Client: My target is a winged helix-turn-helix domain-containing protein from Actinomycetes, possibly just one domain of it: MPPAPFRAQRSPSDRPCQSKHAPANIHLQVLEAGVDEDIPTGDELVALLATLASPHRMRVVAALAGGRNYVSQLARDLGISRALLQVHLKKLEASGLVVSSLEVSEDGKAMNYYELVPFSVRLTPETIERASATLTP

My starting nanobody, numbered sequentially along its chain, is: QVQLVESGGGLVQPGGRLRLSCAASGFTSPPQVMQWYRQSPGTERELVAAIFLESGKTDYGDSVKGRFTISRDNAKTTVYLEMNSLKPEDTATYYCSALKFGTAYWGRGTQVTVSS

In silico complex, binder last:
């Protein structure tokens, strides 16, 4: 969670003995040893879930899933005011789930585009248990 | 502990060049996006450039398009910002940022000053 307007925001593969039948490829051994490069840490999962715990922000993410869009069209698509959309876009941007860019259209109009940062998380009691091992106090 | 360390800032004349580096360490798996932001006193911070680490896709702030280039090394642990045709308006603290699963990580920043 970033603090102020430009807000910032923060190990290892812990694997037991490898299987005797693990493939010779080092890349394959790491994957078979249960290294999951796409699993968030516990703290990252908490932050992701907190940011997405809003019907408005979920709808913004869903609307951007098909591609980037500019703010005025996105507000029309979602049926909300631009002001309300901007509040949620700033929260999504501060949390790192969207990126913005400013483009000038052929008729000279400034267009503020937003695009999703891709993510994929499988949420089950088992993945929560694994993520919880890396929660900070 | 995740750490982002910027380097390469300094004082340069208008029209000059600089190359910033951001070294990332401590990630258990790679972030999805790395970015450069900048901020001058009395202004809001501004996105300068972003790179999606897996695809190599880049985005730029309108004020720097055509002058700045973001890139990554092969190991995807360091990103660079090549800054050409520098203007006094580019004077700012430049911050590296990494985005992973909806968490943004930030470096401490490096100062760039463009002055005649």
């Amino acid at each position: 969670m970033p603090p102020a307007p430009f807000r910032a925001q923060r190990s290892p593969s812990d694997r037991p003995c490898q299987s005797k039948h693990a493939p010779a490829n080092i890349h394959l051994q790491v994957l078979e040893a249960g290294v999951d490069e796409d699993i968030p840490t516990g703290d990252e999962l908490v932050a992701l879930l907190a940011t997405l715990a809003s019907p408005h922000r979920m709808r913004v993410v869903a609307a951007l899933a098909g591609g980037r869009n500019y703010v005025s069209q996105l507000a029309r698509d979602l049926g909300i005011s631009r002001a309300l959309l901007q509040v949620h876009l700033k929260k999504l941007e501060a949390s790192g789930l969207v990126v913005s860019s400013l483009e000038v259209s052929e008729d000279g109009k400034a267009m503020n585009y937003y695009e999703l940062v891709p993510f994929s998380v499988r949420l089950t009691p088992e993945t929560i248990e694994r993520a919880s091992a890396t929660l900070t106090p | 502990q995740v750490q982002l360390v910027e380097s390469g800032g300094g004082l340069v004349q208008p029209g000059g060049r600089l190359r910033l580096s951001c070294a990332a360490s401590g990630f258990t798996s790679p972030p999805q996006v790395m970015q450069w932001y900048r901020q001058s006193p009395g202004t809001e911070r501004e996105l300068v450039a972003a790179i999606f680490l897996e695809s190599g896709k880049t985005d730029y702030g309108d004020s720097v398009k055509g002058r700045f280039t973001i890139s990554r090394d092969n190991a995807k642990t360091t990103v660079y910002l090549e800054m050409n045709s520098l203007k006094p308006e580019d004077t700012a603290t430049y911050y590296c940022s990494a985005l992973k699963f909806g968490t943004a990580y930030w470096g401490r920043g490096t100062q760039v000053t463009v002055s005649s």

How does it sit?

Consultant: All structures and binding effects here are computed, not measured. In CDR3, binder K100 and Y105 engage target E44, F101 lies against target D38, P40, F119 and V121, and T103 hydrogen-bonds to target S95, backbone to backbone. CDR1 residues Q32 and V33 touch target V117. In CDR2, F52 meets target P118 and K57 forms a salt bridge with target E115.

Client: For the first round, does F52W/Y105T strengthen binding?

Consultant: No, predicted binding stays about the same, so we keep the starting design. The larger W52 reaches target E115 as well as P118, while T105 gives up the tyrosine's hydrogen bond to target E44. The pose also shifts, and gains and losses may cancel.

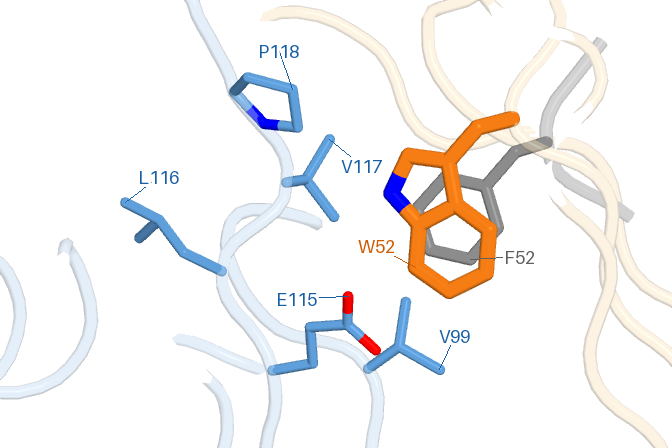
F52W near target E115 and P118, with the old side chain gray, the new one orange and target residues blue. Each close-up shows one of several predicted models, with close polar atoms joined by dashes; the description keeps to bonds found in a majority of the models.

Client: What consequence does F101V have?

Consultant: Predicted binding becomes much stronger, and this is now the working design. Valine keeps the contacts with target D38, F119 and V121, and trades P40 for L48. Hydrogen bonds appear from binder Q32, Y37 and A104 to target D38, E93 and A94, respectively. A smaller hydrophobic side chain plausibly lets CDR3 settle more closely.

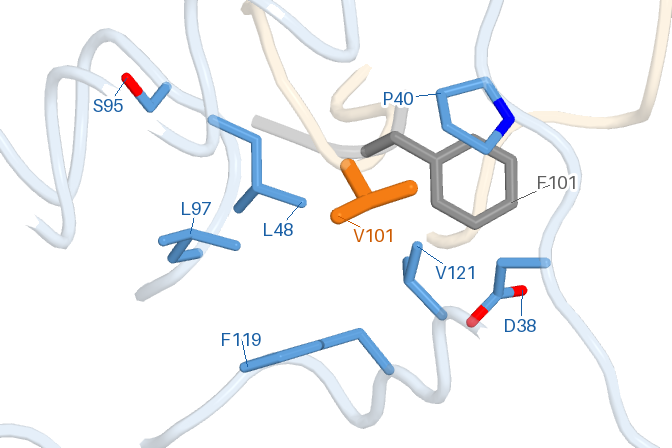
F101V among target D38, P40, L48, F119 and V121.

Client: Would swapping the working design for its Q35K/G102D variant improve our hit?

Consultant: No, a large predicted setback, so we leave it. Binder Q35 only grazes target V99, whereas G102 makes a backbone hydrogen bond with target S95. The variant has no reliable placement on the target. Aspartate may crowd the glycine's site, but either mutation could be responsible.

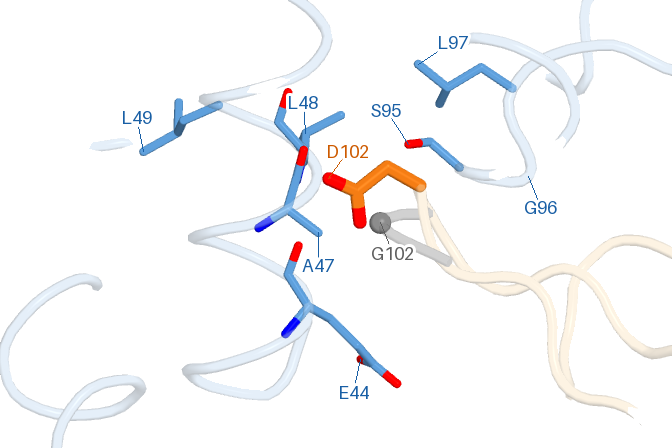
G102D laid onto the earlier pose, near target L48, S95 and G96.

Client: Does Q32K/T103V represent an improvement?

Consultant: Yes, a predicted improvement, and both mutations carry forward. Binder Q32 hydrogen-bonds to target D38; lysine makes that a salt bridge, keeps the V117 contact and bonds to the P118 backbone. V103 retains threonine's backbone bond to target S95 and adds contact with E44. Binder G102 gains a bond to S95, while V101 loses target V121. This round alone cannot divide the credit.

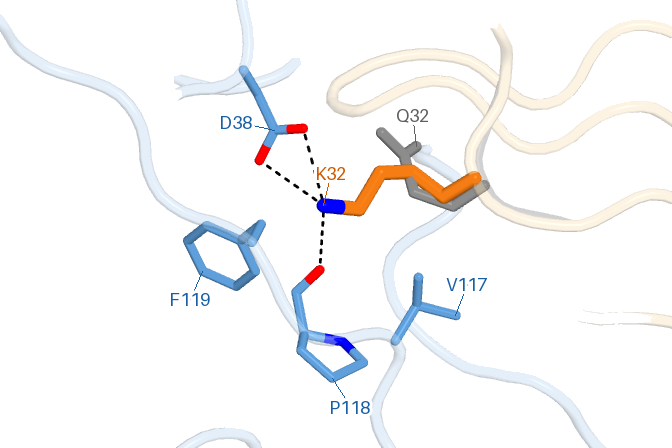
Q32K beside target D38, V117 and P118.

Client: How would binding shift with K100Y/V103H?

Consultant: It is predicted to weaken sharply, so neither stays. Y100 bonds to the target's I39 backbone but gives up lysine's salt bridge with E44. H103 keeps the backbone bond to target S95 but also loses E44. Binder T28 and S29 let go of target T41 and I39. Losing hold of E44 at both positions is a plausible cause.

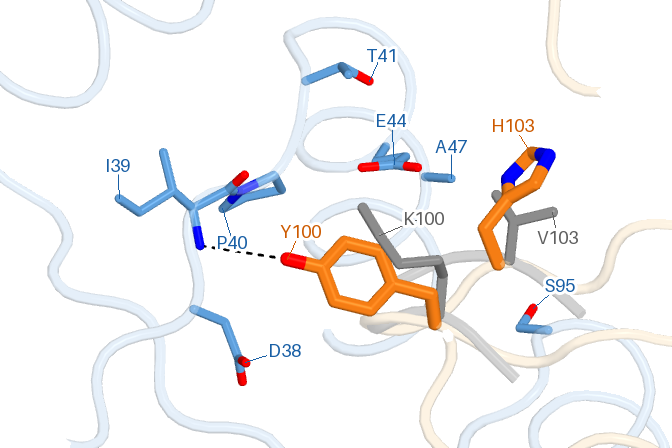
K100Y/V103H near target I39, E44 and S95.

Client: Does K32H/G102N strengthen binding?

Consultant: No, predicted binding gets far weaker, and the working design stands. No dependable pose emerges, so the new contacts are unknown. Mostly neutral histidine is a poor substitute for lysine opposite target D38, and asparagine adds bulk where binder G102 bonds to target S95. Either could hurt.

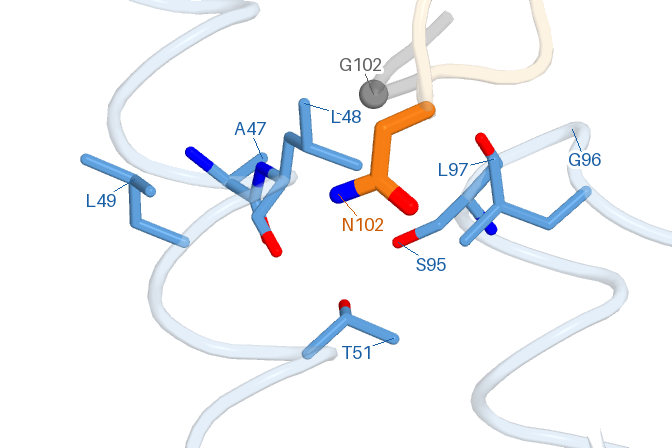
G102N laid onto the earlier pose, near target L48, S95 and L97.

Client: What does S29D do to binding?

Consultant: Predicted binding becomes weaker, so serine stays. Aspartate keeps the hydrogen bond to the target's I39 backbone and adds contact with that residue. Despite gains in CDR2, binder T28, K32 and L47 lose close contacts with target T41, D38 and S101, respectively. A negative charge near D38 may unsettle CDR1.

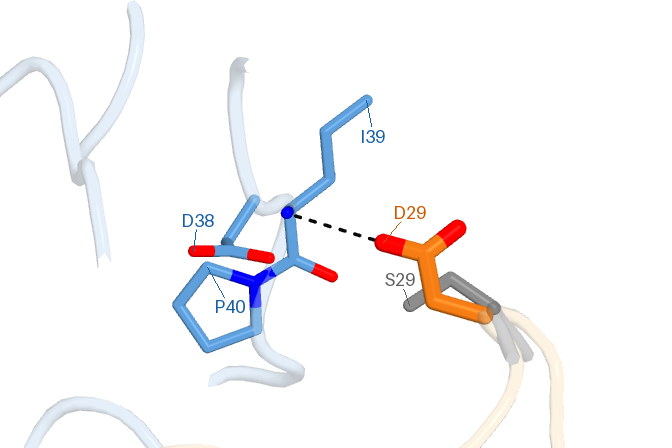
S29D beside target D38, I39 and P40.

Client: Would switching to the D59E variant improve our hit?

Consultant: Yes, a predicted improvement, and it becomes the working design. Binder D59 has no persistent target contact, while the longer E59 comes close to target E115. Like charges normally repel, so the contacts do not explain this gain.

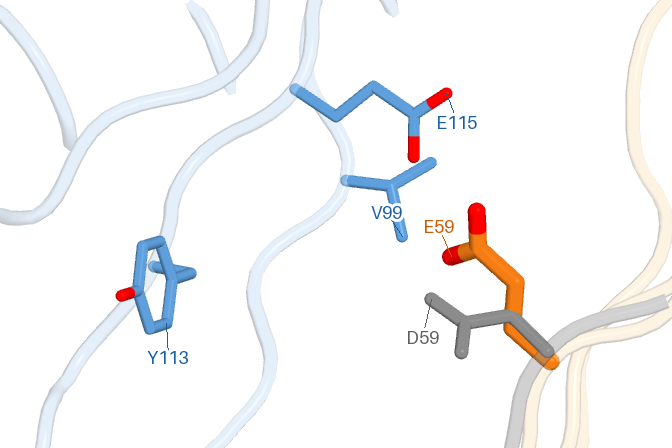
D59E near target V99, Y113 and E115.

Client: Is K32W/E59K an improvement?

Consultant: No, a large predicted regression, and we discard it. The variant cannot be placed with any certainty. Binder K59 might seem a natural partner for target E115, but tryptophan at 32 removes the charge that pairs with target D38 and adds considerable bulk. Their separate effects are unknown.

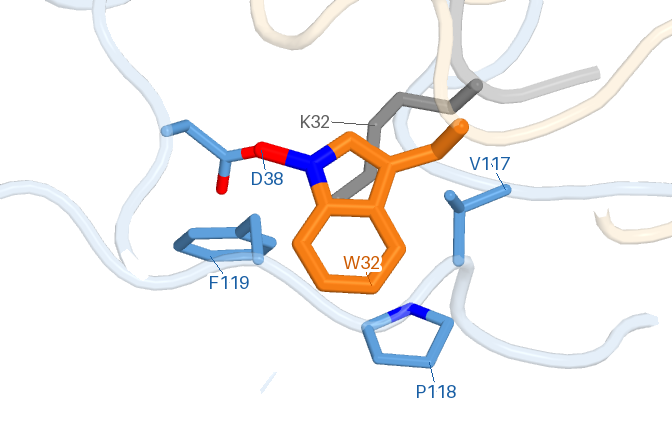
K32W near target D38, V117, P118 and F119.

Client: How would binding shift if the binder took on G102K/V103F?

Consultant: It would likely weaken greatly, so we pass. In the working design, both positions hold target S95 through their backbones, and V103 touches target E44. The variant yields no trustworthy pose. Long lysine and bulky phenylalanine may not fit where CDR3 runs so close to the target.

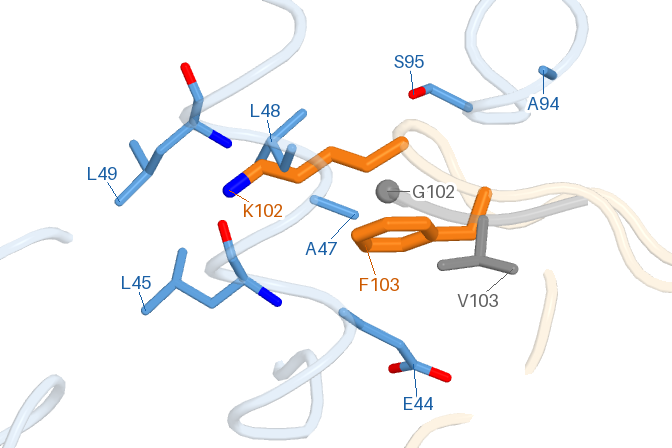
G102K/V103F laid onto the earlier pose, near target E44, L48 and S95.

Client: Does V33I strengthen binding?

Consultant: No, predicted binding gets much weaker, and valine stays. Binder V33 rests against target V99 and V117, while isoleucine keeps only V117. Binder V101 regains target V121, but framework Y37 loses its hydrogen bond to target E93. One extra carbon seems enough to disturb a snug fit.

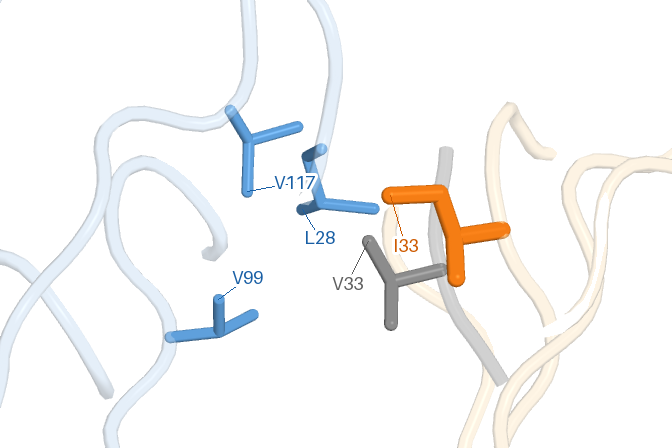
V33I near target L28, V99 and V117.

Client: What consequence does the reversion K32Q have?

Consultant: Predicted binding becomes weaker, so we retain lysine. Glutamine still hydrogen-bonds to target D38 and touches V117, but the salt bridge and the bond to the P118 backbone disappear. Binder V101 picks up target V121 without making up the loss. This isolates lysine's benefit, which probably comes from its charge and reach.

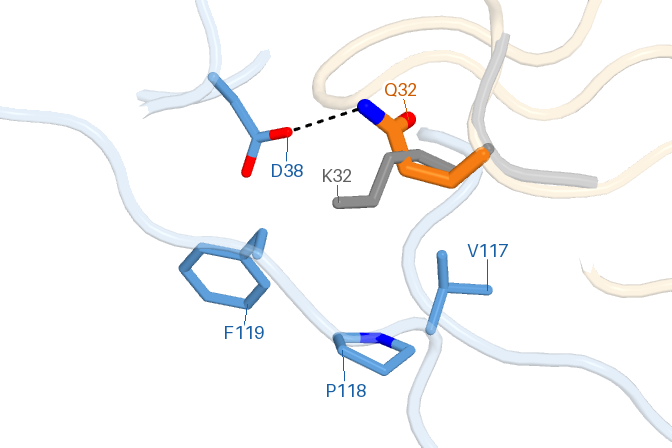
K32Q beside target D38, V117 and P118.

Client: Would adopting S29P improve our hit?

Consultant: No, a large predicted setback, and we drop it. Proline loses serine's hydrogen bond to the target's I39 backbone and makes no lasting contact. Binder T28, K32 and D62 also lose close contacts with target T41, D38 and E103. The CDR1 losses resemble those with aspartate, suggesting that both replacements disturb how the loop sits.

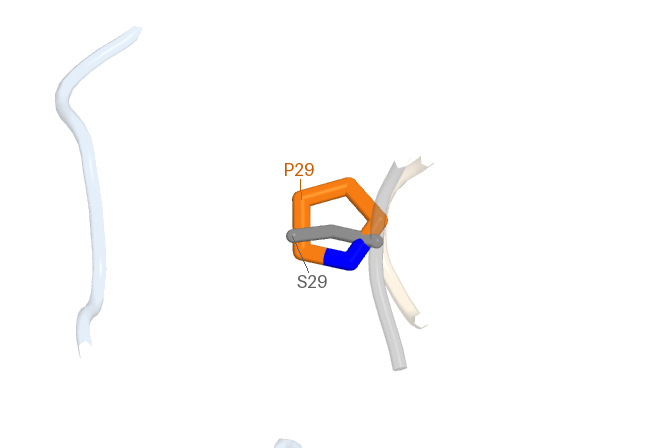
S29P with the old binder laid onto the new pose, and no target residue close enough to draw.

Client: Does E54F/G102K represent an improvement?

Consultant: No, a large predicted regression, leaving the working design unchanged. Replacing binder E54 removes a negative charge near target D36, but lysine takes the place of the glycine bonded to target S95, and no credible pose results. Every G102 replacement so far has ended this way, which casts suspicion on that change, though each comes with another mutation.

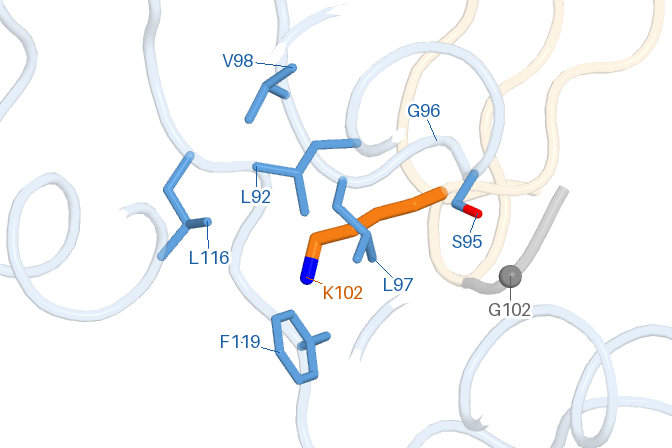
G102K laid onto the earlier pose, near target S95, L97 and F119.

Client: How would binding shift with K100R/A104T?

Consultant: It would probably strengthen, and both mutations join the working design. Arginine preserves lysine's contact and salt bridge with target E44. T104 keeps alanine's contact and backbone bond with target A94, and adds hydrogen bonds to the backbones of E93 and G96. Those may explain the gain, though neither mutation is tried alone. Binder T28 and S29 lose target T41 and I39, so those contacts appear dispensable.

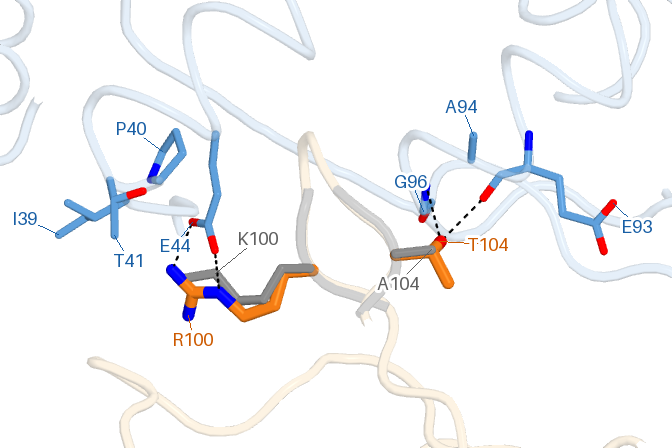
K100R/A104T near target E44, E93, A94 and G96.

Client: Does Y105R strengthen binding?

Consultant: No, predicted binding gets far weaker, so tyrosine stays. Binder Y105 lies against target E44 and hydrogen-bonds to it; arginine, despite its complementary charge, finds no stable partner. Binder V101 loses target F119, and G102 loses a bond to S95. Since Y105T with F52W changes little in the starting design, the harm may reflect arginine disturbing CDR3 beside R100, beyond simply losing tyrosine.

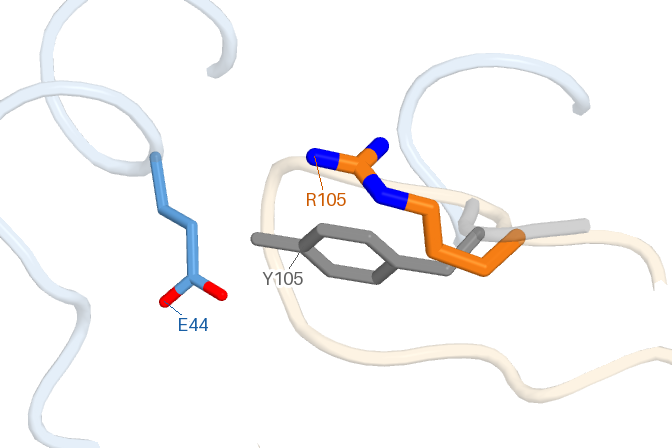
Y105R near target E44.

Client: Which design is best overall?

Consultant: The one carrying Q32K/D59E/K100R/F101V/T103V/A104T. It is predicted to bind far better than the start, with a confidently modelled interface. Its sequence is: QVQLVESGGGLVQPGGRLRLSCAASGFTSPPKVMQWYRQSPGTERELVAAIFLESGKTEYGDSVKGRFTISRDNAKTTVYLEMNSLKPEDTATYYCSALRVGVTYWGRGTQVTVSS

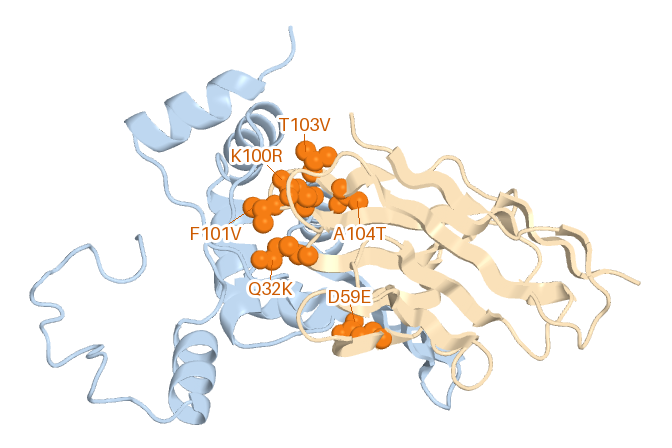
The whole final complex, with the target pale blue, the binder pale orange and side chains that differ from the start as orange spheres.

Client: What does this target want from a binder?

Consultant: The predictions favor positive side chains opposite its acidic residues: binder K32 at D38, arginine or lysine at 100 against E44, and K57 at E115. They favor compact hydrophobic ones at binder 101, where valine meets target L48 and F119, and at 33, where valine fits target V99 and V117.

They also favor a CDR3 lying close along target E93 to G96, with glycine at 102, valine at 103 and threonine at 104, and Y105 beside target E44. Serine is preferred at binder 29, and glutamate at 59 for reasons that remain unclear.

The predictions argue against enlarging V33, giving up the charge at 32, putting aspartate or proline at 29, or placing arginine at 105. Replacing G102, removing the charge at 100 and adding a ring at 103 also look risky, though that evidence comes only from paired mutations.